# Editing a minibinder against a Vibrio IclR regulator

The target is an IclR family transcriptional regulator from Vibrio, possibly a single domain of it. Its binding site centres on an exposed beta strand, flanked by helices and loops that mix hydrophobic and charged side chains.

Target sequence: MRSQVGDRLPLAATGVGKALMLDMPKMEWQRLISNQTILDVEQMMNRMDQYAKGGYSFDLEDNDDLVRCVAVPIRNKNGNIIAAISVTSIKDYMDDQRMKELIPIIQSYSEEISKQLN

Starting minibinder, 70 residues: MTPEEERELLRQARKAAREIIEANRRRGLPPPSEEQIRALERMAERAARAGFSVELDPDGLLIVHPRIRR

This is the structural model for those sequences.
């Protein structure tokens, strides 16, 4: 991952990065996902559809067999995504049920951040 | 992002982290193994190199507070 080189982050490689991508056109998702050789393009495109509808993203052992992540975007007053926040932990702490529980919890904090922004 | 907006983002993110970490402690799960801790440390290092703000807690929870990138 080379976030400090050029003007681009390797967004599709991380849960936080995918949360920053949610409002992009599907063509941009496909471009960014295809640049990541460890990702199944069709599978990840399907996941991105679900994430965009739900306002969250997951990392499901995409980077490490032991690690999972739940991320959500943070939006400014105009509704534009300006940042993202994530919770990352070992998968033993992040089973499927816990991942689902964390979505609204983290979204609640994201909404509070949005209220505090001008 | 203004400096004021960044400070508020970090304040709320740390507040969320404390509540999530505390809830995990109440779940009574075994502490992470050394292998699991090393996996979290690798993820933290990768996130930090990518320019994200990272916290690692003794219970193995990693919170990433991303900066805006273009």
């Amino acid at each position: 991952m080379r976030s400090q080189v050029g003007d681009r982050l390797p967004l599709a490689a991380t849960g936080v990065g995918k949360a920053l991508m949610l409002d992009m056109p599907k063509m941009e998702w496909q471009r960014l996902i295809s640049n990541q050789t460890i990702l199944d393009v069709e599978q990840m495109m399907n996941r991105m559809d679900q994430y965009a509808k739900g306002g969250y993203s997951f990392d499901l052992e995409d980077n490490d067999d032991l690690v999972r992540c739940v991320a959500v975007p943070i939006r400014n007053k105009n509704g534009n995504i300006i940042a993202a926040i994530s919770v990352t932990s070992i998968k033993d702490y992040m089973d499927d049920q816990r991942m689902k529980e964390l979505i609204p919890i983290i979204q609640s904090y994201s909404e509070e951040i949005s209220k505090q922004l001008n | 992002m203004t400096p004021e907006e960044e400070r508020e983002l970090l304040r709320q993110a740390r507040k969320a982290a404390r509540e999530i970490i505390e809830a995990n402690r109440r779940r009574g799960l075994p502490p992470p193994s050394e292998e699991q801790i090393r996996a979290l440390e690798r993820m933290a290092e990768r996130a930090a190199r990518a320019g994200f703000s990272v916290e690692l807690d003794p219970d193995g929870l990693l919170i990433v507070h991303p900066r805006i990138r273009r």

The binder's first helix lies along target Y109, I113 and L117, and a loop passes target Y93. Its second helix covers target V67 and I90, while a strand near its C terminus pairs with target S86 and T88. Target residues are always marked as such below, and all others belong to the binder. The structures and binding effects described here are computed predictions, not measurements.

## The loop at target Y93 and its neighbours

The first variant combines N24S, P32R and L61Y, and predicted affinity is essentially unchanged. Serine keeps the hydrogen bond that N24 makes to target R98. R32 retains target Y93 but gives up target I90, while Y61 adds target M94 to the leucine's contacts. Elsewhere, hydrogen bonds from R27 and V64 to the target backbone disappear. Gains and losses may cancel, and the starting design remains the parent sequence.

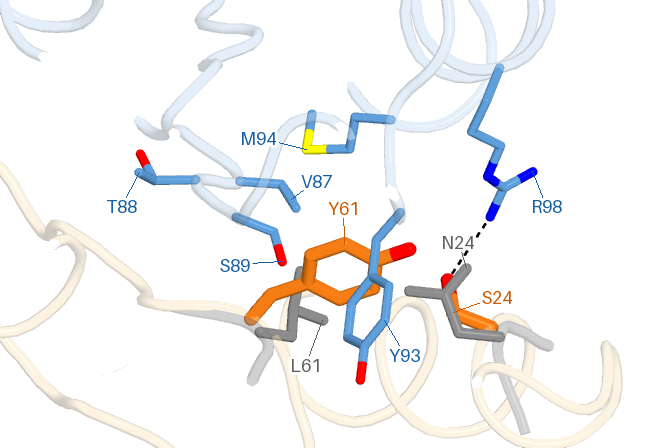
L61Y and N24S near target V87, S89, M94 and R98, with old side chains in gray, new ones in orange and target residues in blue. Only one of the repeated predictions is pictured each time, with dashes for its possible hydrogen bonds; the discussion ignores those that don't recur across predictions.

With L29H and A50G, the modelled interaction gets stronger. Histidine rests against target Y93 as leucine does, and position 50 only grazes target L9 either way. E8 gains contact with target L117, but A13 eases off target I85, and E19 and R27 lose hydrogen bonds. These contacts do not explain the improvement. Both edits enter the parent sequence.

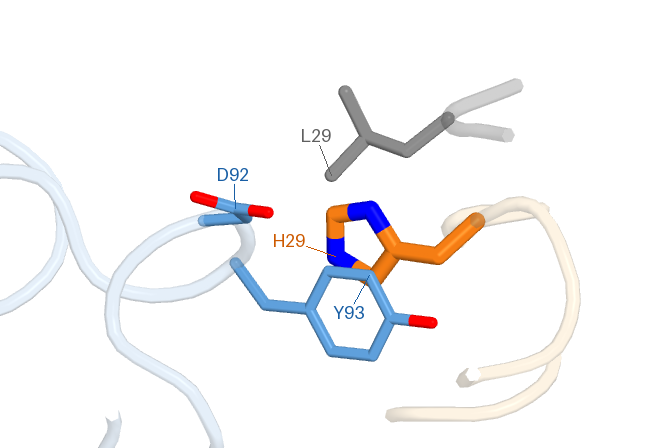
L29H beside target D92 and Y93.

Next come P30Y and Q36Y, and predicted affinity decreases sharply. In the parent sequence, the P30 backbone hydrogen-bonds to target Y93, while Q36 touches target I90 and hydrogen-bonds to target D92. The variant cannot be placed reliably, so its contacts are unknown. Losing proline's rigidity or crowding this corner with aromatic rings could be responsible.

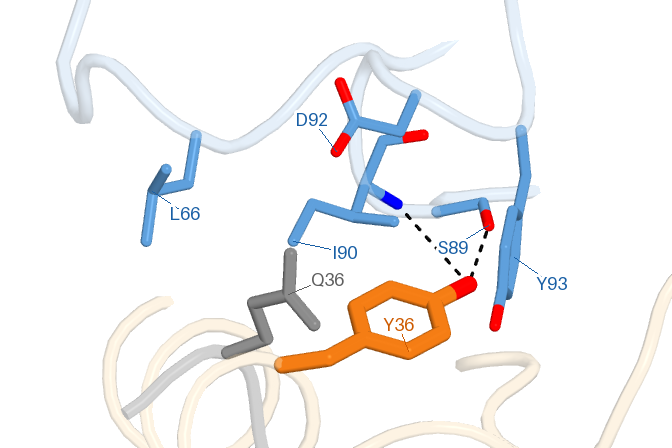
Q36Y near target I90, D92 and Y93.

## The helices and the paired strand

The combination of Q12E, E35F and R42H makes the modelled interaction much weaker. Beforehand, Q12 lies against target I113 and Q116, E35 meets target L66, and R42 forms a salt bridge with target D64. No dependable arrangement emerges afterwards. Histidine, shorter and mostly neutral, is unlikely to preserve that bridge, although any of the edits could contribute.

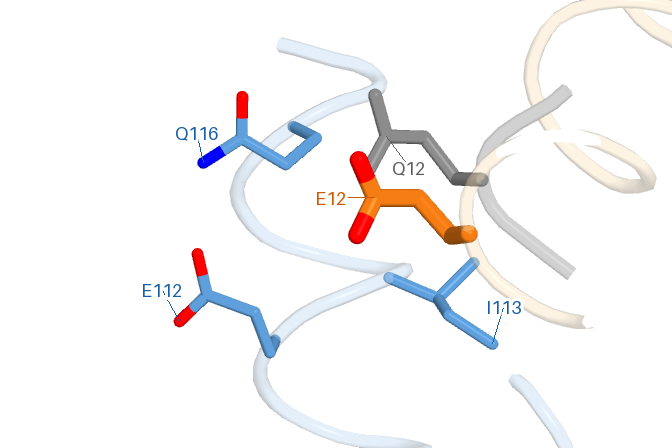
Q12E near target E112, I113 and Q116, with the variant laid onto the earlier pose.

Pairing the reversion G50A with V64D decreases predicted affinity. Position 50 remains marginal to target L9. D64 keeps the valine's contact with target V16 and its backbone pairing with target S86, and adds a side-chain hydrogen bond to that serine. E19 and R27 also gain polar contacts. The cost of partly burying a carboxylate may outweigh all this, but the reversion could matter too.

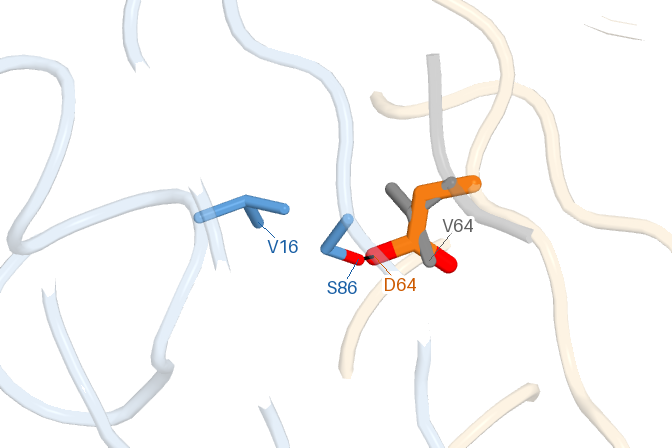
V64D beside target V16 and S86.

When P31M accompanies V64Q, the modelled interaction gets far weaker. P31 only brushes target Y93, and methionine finds no lasting partner. Q64 loses both the contact with target V16 and the backbone bond to target S86, merely skimming target A84 and I85. This again suggests that a polar side chain suits position 64 poorly, though neither variant isolates it.

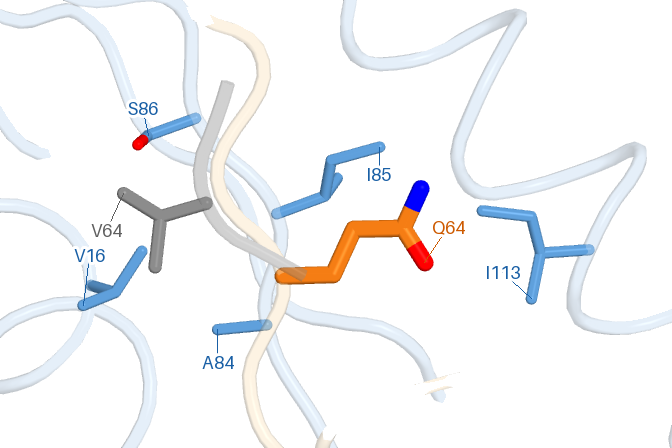
V64Q among target V16, A84, I85 and S86.

L40E with L61A brings a large decrease in predicted affinity. In the parent sequence, L40 covers target T88, S89 and I90, and L61 sits against target V87. The variant has no trustworthy placement. Putting a charge at one leucine position while trimming the other plausibly strips the hydrophobic cover from the target strand.

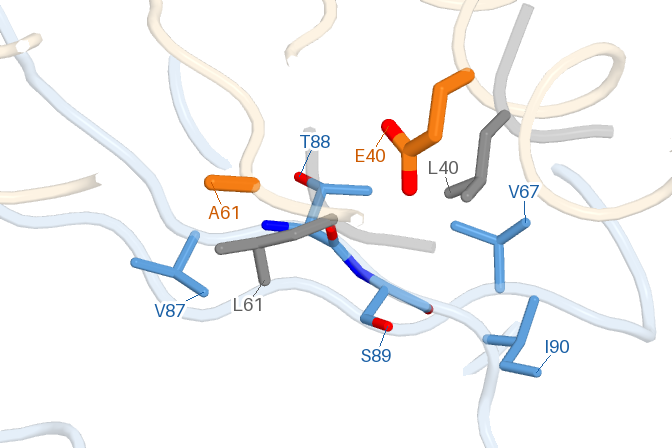
L40E and L61A near target V87, T88, S89 and I90, with the variant laid onto the earlier pose.

A variant carrying I20K, G60L and L62Y greatly weakens the modelled interaction. Before the edits, I20 nestles against target V87 and Y109, the G60 backbone hydrogen-bonds to target S89, and L62 pairs with target T88. The new complex is too uncertain to read. Lysine may bring charge into a hydrophobic patch, and leucine may resist a turn that glycine allows.

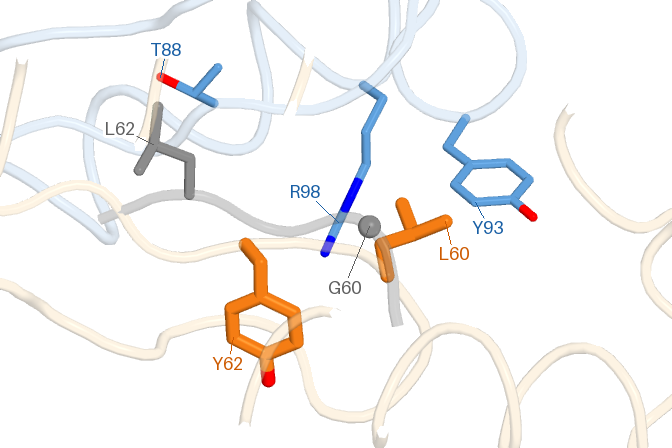
L62Y and G60L with target T88, Y93 and R98.

With R27H and P32A, predicted affinity decreases. R27 lies against target R98 despite their like charges, whereas histidine makes no consistent contact. A32 gains a backbone hydrogen bond to target Y93, which proline only grazes. Further away, M1, E8 and Q12 lose contacts with target I82, L117 and Q116, respectively, suggesting that the first helix sits less snugly.

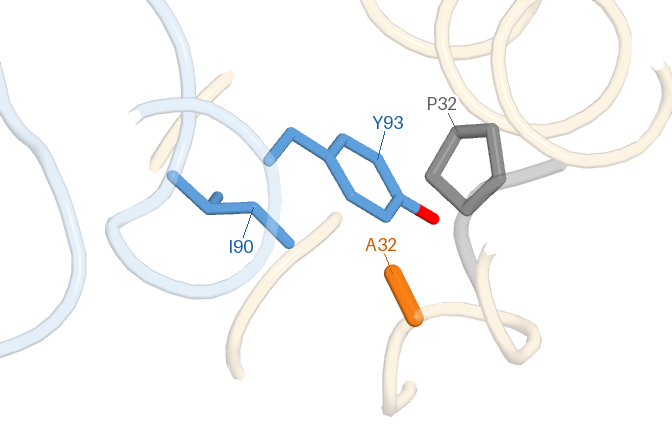
P32A beside target I90 and Y93.

M43L and I63L together make the modelled interaction much weaker. Methionine reaches target N63 and V67, but the shorter, branched leucine only skims target V67 and T88. At position 63, leucine keeps target I85 and loses target V87. Both edits preserve hydrophobicity, so the likely problem is shape, which new contacts at E19 and P66 do not offset.

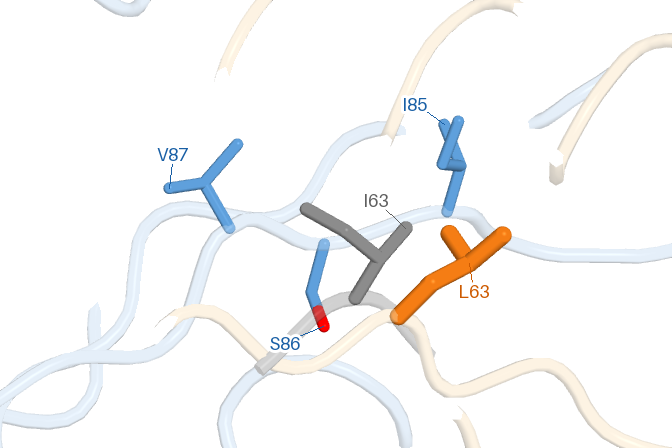
I63L against target I85, S86 and V87.

## The first helix and its surroundings

R27K alone decreases predicted affinity. Lysine stays against target R98 and adds a salt bridge to target E101, while E19 and N24 gain hydrogen bonds and M1 loses target I82. The contacts do not readily explain the result, and they show that an added salt bridge is no guarantee of improvement.

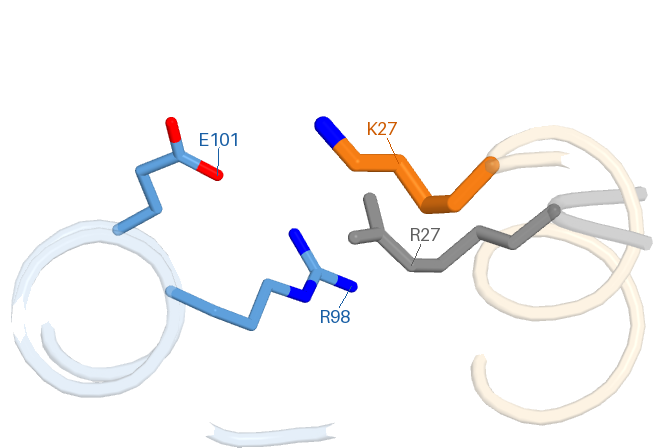
R27K near target R98 and E101.

After A13K, P31H and P66K, the modelled interaction is far weaker. In the parent sequence, A13 lightly touches target I85 and I113, P31 brushes target Y93, and P66 rests on target I74 and A83. The variant's position is unresolved. Both lysines would face hydrophobic surfaces, where their length and charge may be hard to accommodate.

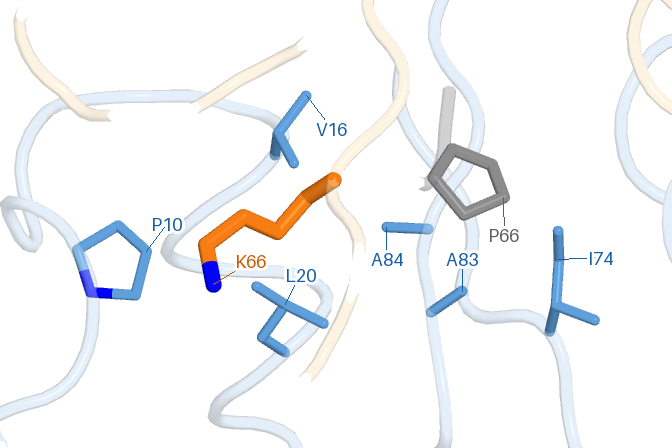
P66K among target V16, L20, I74 and A83.

The single edit L9Y lowers predicted affinity. Leucine fits against target I74 and L117, whereas tyrosine holds no stable contact and the binder shifts. M1, E8 and Q12 lose contacts as N24, M43 and L61 gain others. The larger ring probably cannot fit the space that leucine fills.

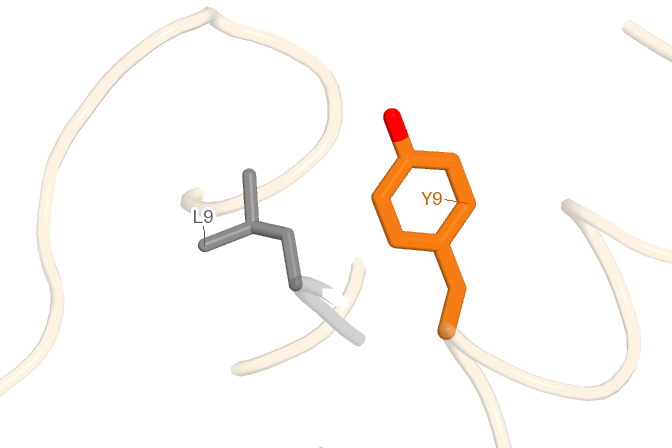
L9Y, with the old binder laid onto the new pose and no target residue near enough to draw.

Combining E19V with R27Q weakens the modelled interaction. Valine keeps the glutamate's contact with target Y109, while glutamine scarcely reaches target R98. N24 gains a hydrogen bond to that arginine, and L61 meets target S89. Removing the like-charge pair brings no net benefit, perhaps because arginine's flat guanidinium group fits against target R98 in a way that histidine, lysine and glutamine do not. The parent sequence still carries only L29H and A50G.

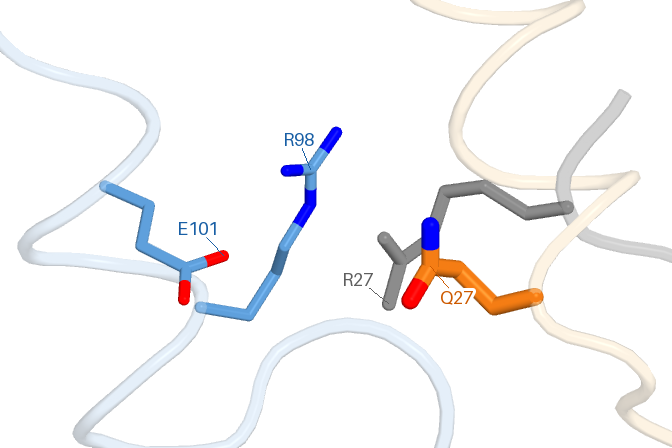
R27Q near target R98 and E101.

## The strand and its adjoining loops

With Q36D, I63L and P66V, predicted affinity increases greatly. D36 keeps contact with target I90 but loses the glutamine's hydrogen bond to target D92. Position 63 leaves target I85 and V87 to pair its backbone with target T88, previously the partner of L62. Position 66 moves from target I74 and A83 to target I85, R67 gains target V16, and L9 trades target I74 for target I82.

The strand appears to slip by one residue. Valine, which favours strands and has the backbone NH that proline lacks, may permit this. I63L also appears in a much weaker variant, so its effect may depend on context, and no single edit can take the credit. All three join the parent sequence.

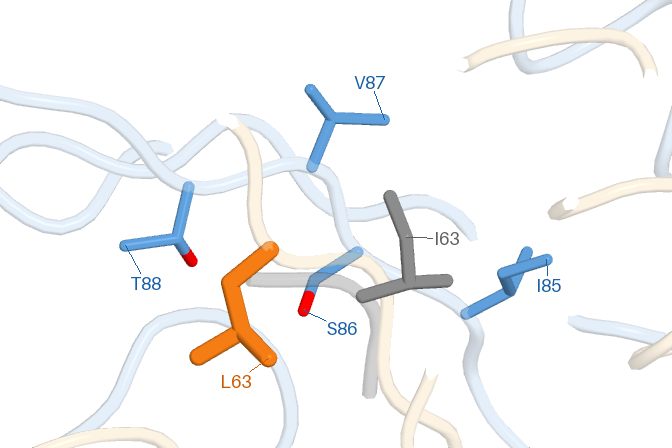
I63L alongside target I85, S86, V87 and T88.

F52D on its own makes the modelled interaction much stronger. The loop phenylalanine has no persistent partner in the parent sequence, whereas aspartate forms a salt bridge with target R8. Replacing an idle hydrophobic ring with a complementary charge probably accounts for the gain, despite the loss of a hydrogen bond from H65 to target S86. The edit is kept.

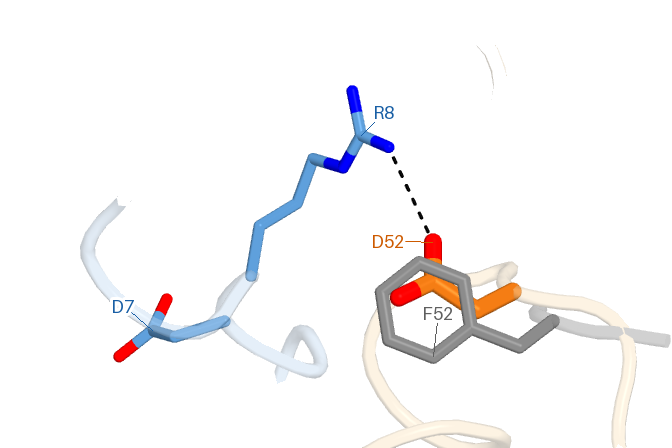
F52D beside target D7 and R8.

## The whole interface

The best design overall carries L29H, A50G, Q36D, I63L, P66V and F52D. Its interface is modelled with confidence, and its predicted affinity is far above that of the start.

Final sequence: MTPEEERELLRQARKAAREIIEANRRRGHPPPSEEDIRALERMAERAARGGDSVELDPDGLLLVHVRIRR

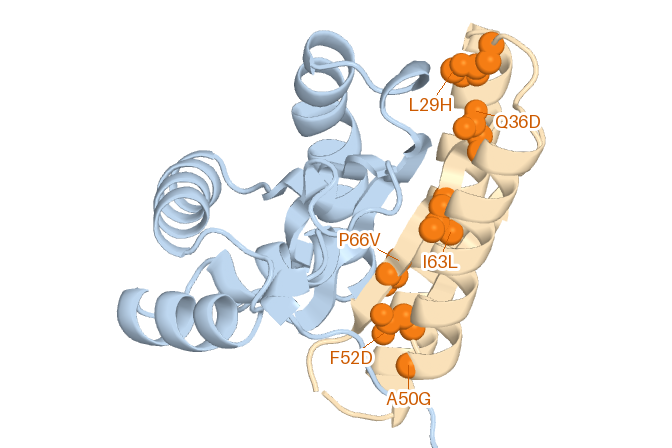
The final complex, with the target in pale blue, the binder in pale orange and side chains that differ from the start as orange spheres.

The predictions favour a binder that pairs along the target's exposed strand, with backbone hydrogen bonds from L63, H65, R67 and R69 to target T88, S86, A84 and I82, respectively. Hydrophobic side chains surround this pairing: V64 and V66 on target I85, I20 on target V87 and Y109, L40 on target T88 and S89, and M43 on target V67. H29 and P30 hold the loop against target Y93.

The clearest predicted preferences come from single edits: an aspartate at 52 facing target R8, leucine over tyrosine at 9, and arginine over lysine at 27. Combined edits argue more tentatively against charges at 13, 20 and 40, lysine at 66, polar residues at 64 and tyrosines at 30 and 36, all tested before the strand shifts. In these models, the target favours a paired backbone, closely fitting nonpolar side chains around it and a complementary charge at its edge.